Client: What is the target, and where is the site?

Consultant: It is a RidA family protein from Hyphomicrobiales. The site spans two helices and a neighbouring loop. All structures here are modelled, so every effect on binding is a prediction, not a measurement.

Client: The target sequence is: MPRTIIATEAAPATPPSYSQAVKAAGLIFVSGTAPIDPATGQLVKGPVQVQVAQCLRNISAILVAAGSSLEKAASATLIVADEGDFAGANEEWLKWFPDNLPARQGAKMPVRIADMKVSIAMIAEA

My starting 64-residue minibinder, the initial reference, is: MSEREPYRISLYPDEKEKELWVVIDYRDGTATIEVYPLDPEIVKKHVEAAEKLKEEKGVDVNIR

Folding the sequences together gives this model.
């Protein structure tokens, strides 16, 4: 099957260099997703827990547009700006994934973006 | 017109910025996000409102 480009206005727009998500090979590959409120187009500047929640709402919207859901998450990358925010990010993560935990890896952000503490990339089943 | 159905309310204190973030998640995937001063009376008010929402609509309550 050819790959499908996923785009929805229910999640933040991406730069022109990549897609919100790609559906291919029975999986949905969601790009690193920022804690931007899609209704305002603005970064949600709260503590890291608030930002994780917004990233996951945005990913949920993308997955739903692709015919999937957060419940089908298989793998994720939790990307933090500062090591000190990892514990808070994990605290919020466990409220969204209390069981049936996806695989997960961590990373540091490649560049610093003002007030952004976290972004999340994800792979889910189609 | 139907109101959005809430399923979770979360209260996040931010000691660094002295703010209380109050977030309600709705079943349609949207959220309301409100920010208040981190003041004991304001916190108490929102904790009580969250518990009332739990009793009245069965929402999940997360207080951080």
């Amino acid at each position: 099957m050819p790959r499908t480009i996923i785009a929805t206005e229910a999640a933040p727009a991406t730069p022109p260099s990549y897609s919100q998500a790609v559906k291919a090979a029975g999986l949905i590959f969601v790009s690193g997703t920022a804690p931007i409120d899609p209704a305002t187009g603005q970064l949600v500047k709260g503590p890291v827990q608030v930002q994780v929640a917004q990233c996951l709402r945005n990913i949920s919207a993308i997955l739903v547009a692709a015919g999937s859901s957060l419940e089908k998450a298989a793998s994720a990358t939790l990307i933090v700006a500062d090591e000190g925010d990892f514990a808070g990010a994990n605290e919020e993560w466990l409220k969204w994934f209390p069981d049936n935990l996806p695989a997960r890896q961590g990373a540091k952000m490649p560049v610093r973006i003002a007030d952004m503490k976290v972004s999340i990339a994800m792979i889910a089943e189609a | 017109m139907s109101e959005r159905e809430p399923y979770r309310i979360s209260l996040y204190p931010d000691e660094k910025e002295k703010e209380l973030w109050v977030v309600i998640d709705y079943r349609d995937g949207t959220a309301t996000i409100e920010v208040y001063p981190l003041d004991p009376e304001i916190v108490k008010k929102h904790v009580e409102a969250a518990e009332k929402l739990k009793e009245e609509k069965g929402v999940d309550v997360n207080i951080r």

How would you tag the binder replacements W21R and I33L: better, worse or tie?

Consultant: Far worse, as predicted. In strand 2, the binder's W21 covers the target's V44–P47 loop and V50, while I33 in strand 3 touches target V44. This design has no reliable pose; arginine probably suits that largely nonpolar patch poorly.

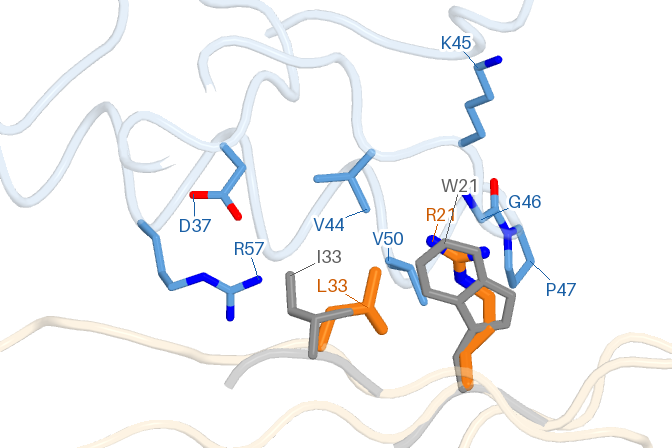
W21R and I33L overlaid on the reference pose near target V44, P47 and V50, with old side chains gray, new ones orange and target residues blue. Only one of the repeated predictions is pictured each time, with dashes for its possible hydrogen bonds; some don't hold up in repeat predictions, and the text doesn't count them.

Client: What is your verdict on Y12F with N62R?

Consultant: Very unfavourable; predicted binding plunges. The binder's Y12, in strand 1, lies against target Q49 and V50 and hydrogen-bonds to target E92. Phenylalanine lacks the necessary hydroxyl, and arginine in strand 4 could repel target K95. No dependable pose remains.

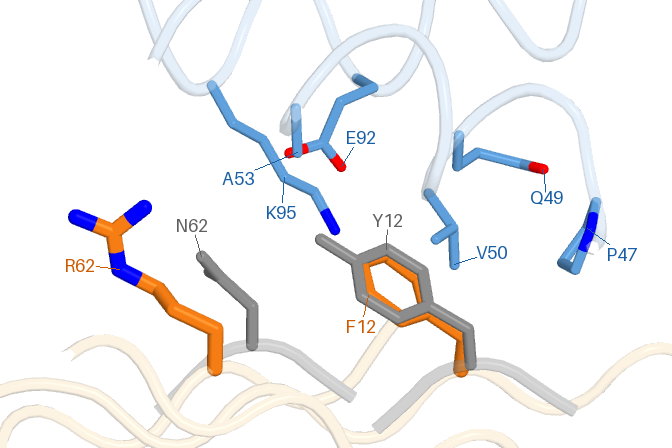
Y12F and N62R near target Q49, V50, E92 and K95.

Client: Suppose I introduce G29D and I33Q. Is binding predicted to drop?

Consultant: Yes, steeply, leaving the pose uncertain. The binder's G29, in strand 3, only grazes target R57. Aspartate may strain the backbone there, while glutamine puts a polar group by the target's nonpolar V44.

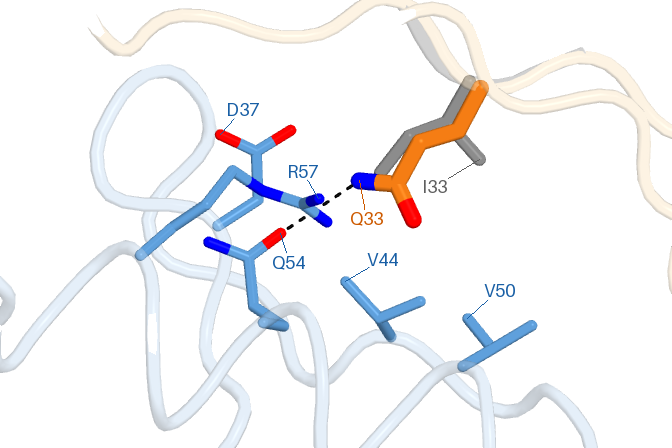
I33Q near target V44, V50 and Q54.

Client: Better, worse or tie for I33V with R64K?

Consultant: Far worse in the prediction, with no convincing pose. Valine shortens the reach toward target V44. Lysine keeps the charge at the binder's tail but may not reproduce R64's salt bridge to target E92.

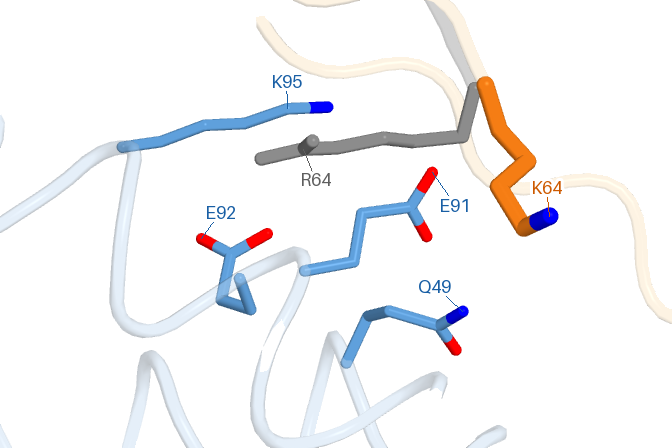
R64K near target E91, E92 and K95.

Client: How do you judge W21F with D25S?

Consultant: Strongly unfavourable for predicted binding. Phenylalanine offers the target's loop a smaller ring, and serine cannot keep the salt bridge from the binder's strand 2 to target R57. Either could explain why the pose becomes doubtful.

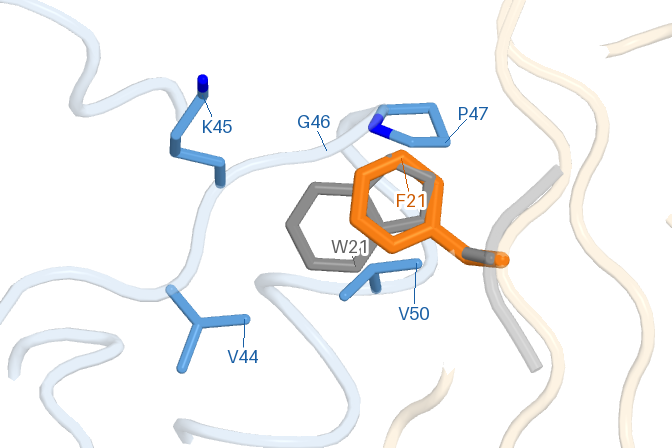
W21F near target V44–P47 and V50.

Client: Would Y12F with W21L lower predicted binding?

Consultant: Yes, sharply, with no trustworthy placement. The hydroxyl facing target E92 goes, as does the broad ring over target P47. Being hydrophobic may not be enough at these positions.

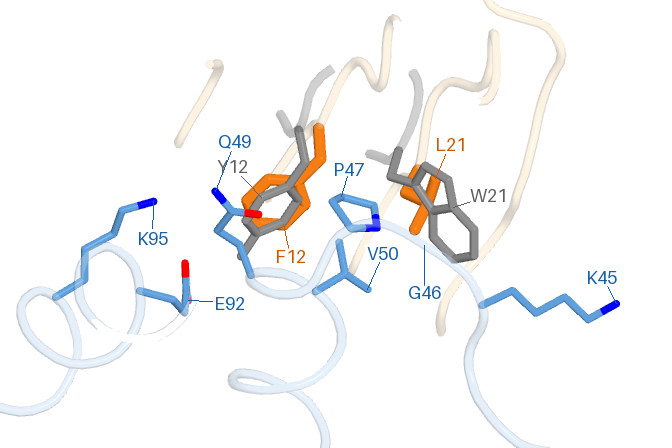
Y12F and W21L near target P47, V50 and E92.

Client: Which tag fits A31K with I33T?

Consultant: Far worse, by prediction, and the pose is unresolved. The binder's small A31, in strand 3, sits against target R57, where lysine would add bulk and like charge. Threonine offers target V44 less nonpolar surface.

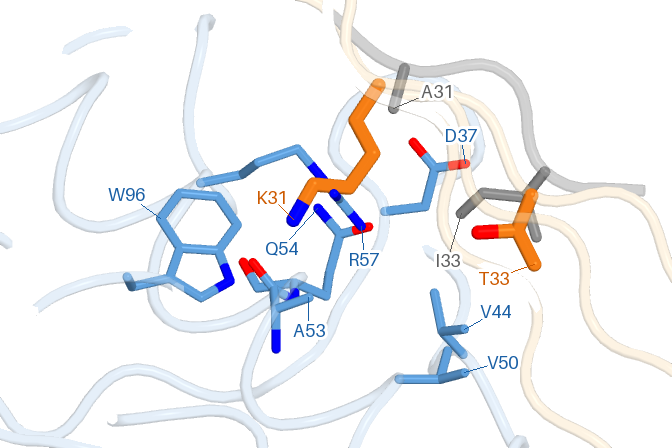
A31K and I33T overlaid on the reference pose near target V44 and R57.

Client: And the verdict on R8E with Y12R?

Consultant: Very unfavourable; modelled binding collapses. The binder's R8, in strand 1, rests on target W96, and glutamate would reach less far. Arginine at 12 could in principle pair with target E92, but gives up the ring against target V50. No credible pose emerges.

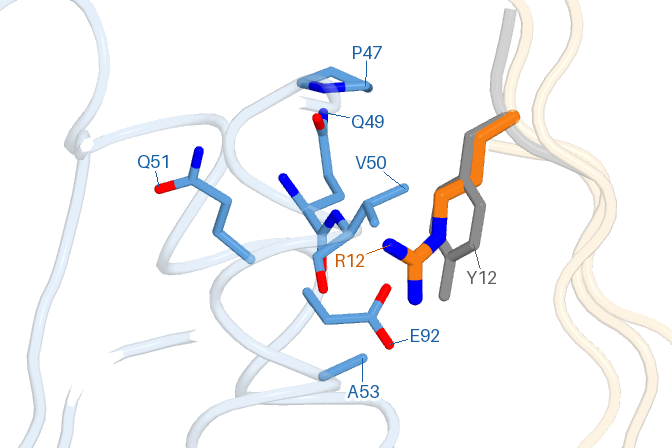
Y12R overlaid on the reference pose near target Q49, V50 and E92.

Client: Assume N62D and R64D. Does predicted binding fall?

Consultant: No, it is predicted to rise, and this design becomes the reference. Binder position 62 still touches target K95, now with a complementary charge. R64 bridged to target E92 but sat beside the like-charged K95; D64 bridges to K95 instead, though close to the target's acidic E91 and E92. Matching that lysine seems to outweigh the repulsion, but the replacements share the credit.

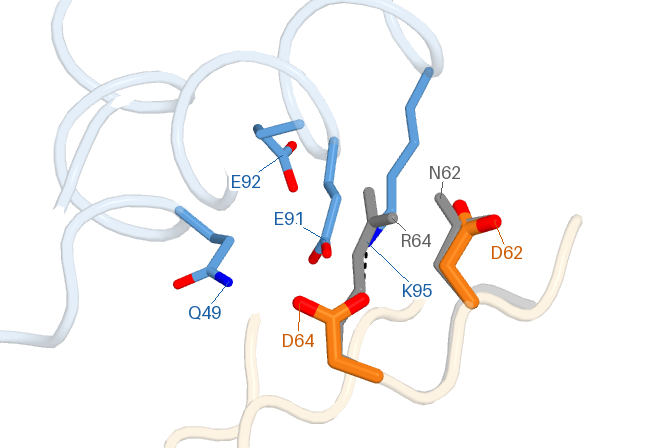
N62D and R64D near target E91, E92 and K95.

Client: How would you tag R8F with A31P?

Consultant: Far worse, as modelled, with no secure pose. In the new reference, binder R8 hydrogen-bonds to the backbone of target K95, which phenylalanine's side chain cannot do. Proline may also distort strand 3 beside target R57.

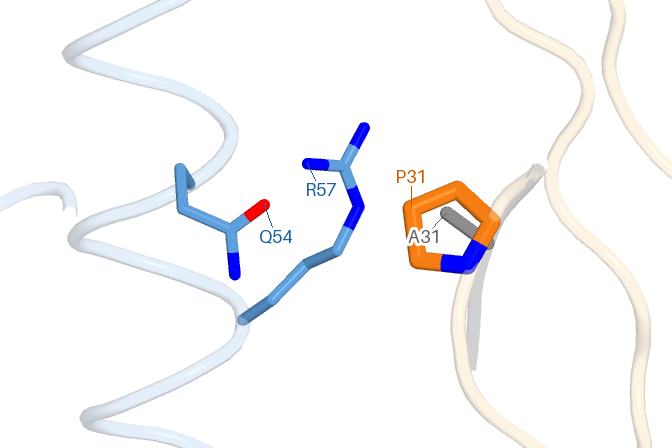
A31P near target Q54 and R57.

Client: What verdict do R8W and T32D get?

Consultant: Neutral; predicted binding is about flat, so the reference stands. Tryptophan trades the backbone hydrogen bond for packing against target K95 and W96, perhaps an even exchange. Binder position 32, in strand 3, has no lasting target contact before or after.

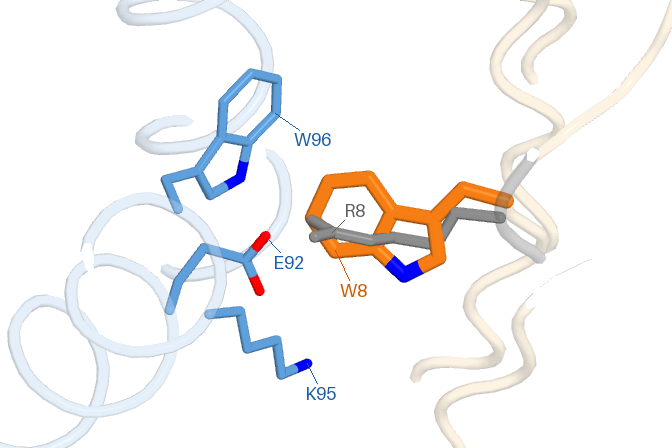
R8W near target E92, K95 and W96.

Client: If R8W comes with D60K instead, is a drop expected?

Consultant: No, a rise is predicted, and both replacements enter the reference. W8 again lies on target K95 and W96. In strand 4, binder D60 had no consistent contact, and K60 merely brushes target K95. The preceding tie suggests that tryptophan's partner replacement matters, but the contacts don't show why.

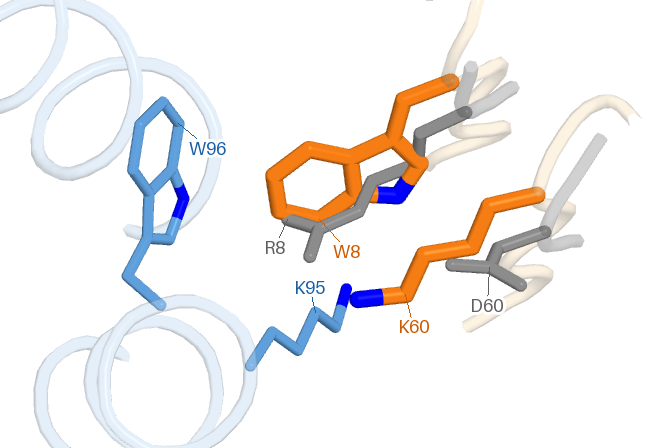
R8W and D60K near target K95 and W96.

Client: Better, worse or tie for P13F with D64R?

Consultant: Worse, the prediction says. Arginine leans on target Q49 and E91 but forfeits the salt bridge to target K95, a plausible cause. Binder position 13, in strand 1, makes no stable contact either way, though losing proline could affect the fold.

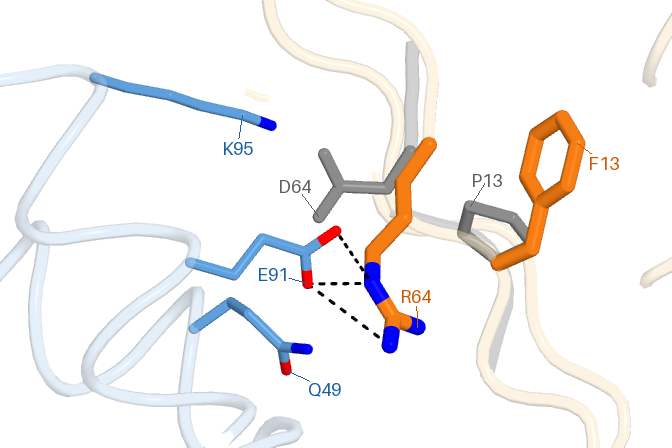
D64R and P13F near target Q49, E91 and K95.

Client: How do you rate D14E with D25E?

Consultant: Highly unfavourable in the prediction, with no reliable pose. In strand 1, binder D14 touches target P47, while D25 pairs with target R57. Both charges are kept, so the extra length may be the trouble at one or both positions.

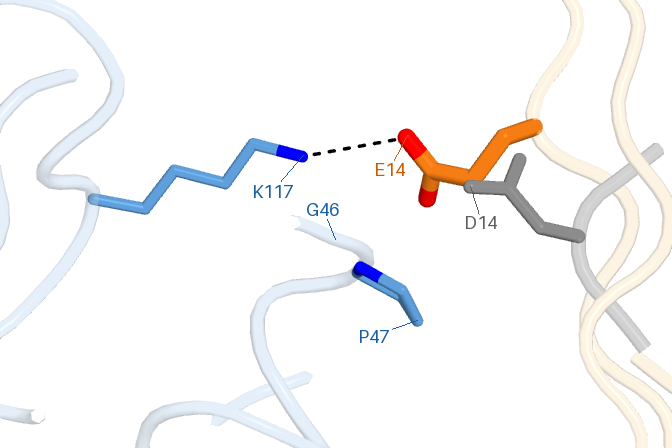
D14E near target G46, P47 and K117.

Client: Should I expect weaker binding from W8Y with Y12F?

Consultant: Yes, far weaker by prediction, and the placement is unclear. Tyrosine offers target K95 and W96 a smaller ring, and the hydrogen bond to target E92 is removed again. Every design with Y12F fares badly, though it never appears alone.

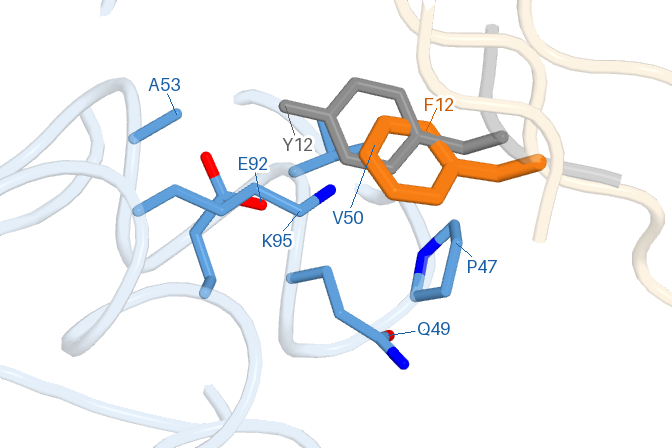
Y12F near target Q49, V50 and E92.

Client: What tag goes on D62N with D64S?

Consultant: Worse, as predicted. Binder N62 still touches target K95, and S64 hydrogen-bonds to it in place of the salt bridge. Contact survives while both side-chain charges go, suggesting that charge itself matters here.

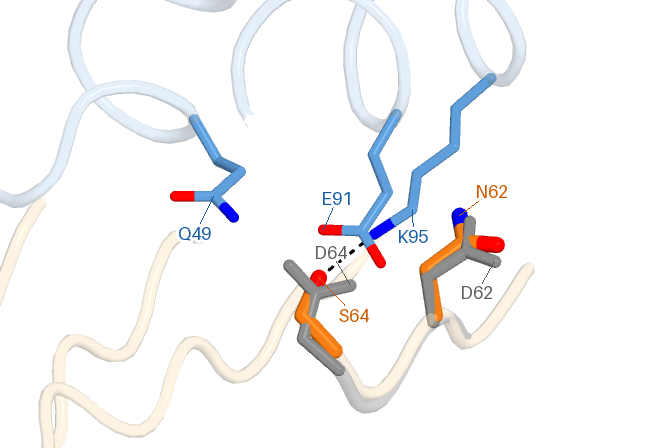
D62N and D64S near target Q49, E91 and K95.

Client: Your verdict on Y7V with V35S?

Consultant: Favourable; predicted binding goes up, and this design becomes the reference. Neither binder position, in strands 1 and 3 respectively, holds a target contact before or after, and binder W21 loses touch with target V44. The contacts don't explain the gain.

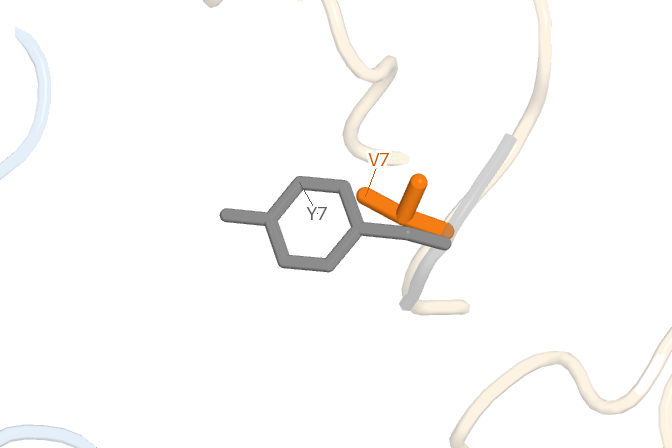
Y7V, with no target residue close enough to be drawn.

Client: Suppose Y12V and A31E. Is binding predicted to drop?

Consultant: Yes, heavily, with no believable pose. Valine removes both the ring against target Q49 and V50 and the bond to target E92. Glutamate might attract target R57, but could crowd the spot where alanine fits.

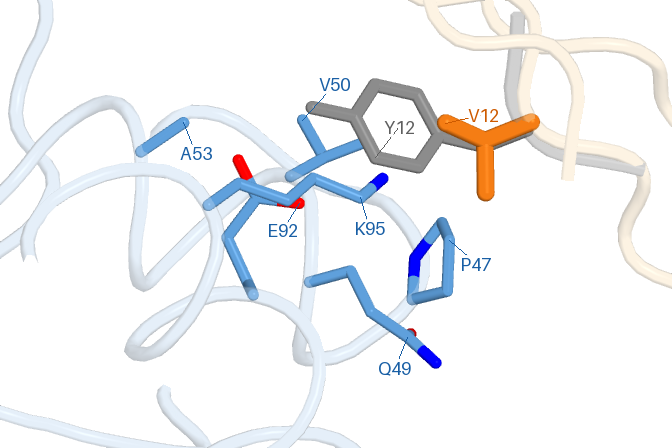
Y12V and A31E's design overlaid on the reference pose, showing Y12V near target Q49, V50 and E92.

Client: Which design is best overall?

Consultant: The one carrying Y7V, R8W, V35S, D60K, N62D and R64D. It is predicted to bind far better than the start, with a confidently modelled interface.

Its sequence is: MSEREPVWISLYPDEKEKELWVVIDYRDGTATIESYPLDPEIVKKHVEAAEKLKEEKGVKVDID

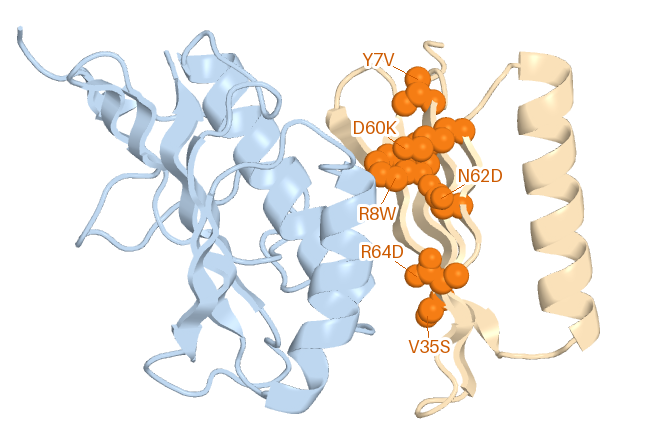
The final complex, with the target pale blue, the binder pale orange and side chains that differ from the start as orange spheres.

Client: So what does this target want from a binder?

Consultant: The predictions favour large aromatics at three binder positions: W21 over target K45–P47 and V50, Y12 against target Q49 and V50 with its hydroxyl bonded to target E92, and W8 on target K95 and W96, although arginine also serves there. They favour aspartates at binder 62 and 64 beside target K95, and at 25 facing target R57. Around these, the binder keeps D14 on target P47, small A31 against target R57 and nonpolar I33 on target V44.

The predictions argue against shrinking the aromatics, removing the tyrosine hydroxyl, lengthening D14 and D25, enlarging A31, replacing I33, or making the side chains at 62 and 64 neutral or positive. Since replacements always come in pairs, each single-position preference remains an inference.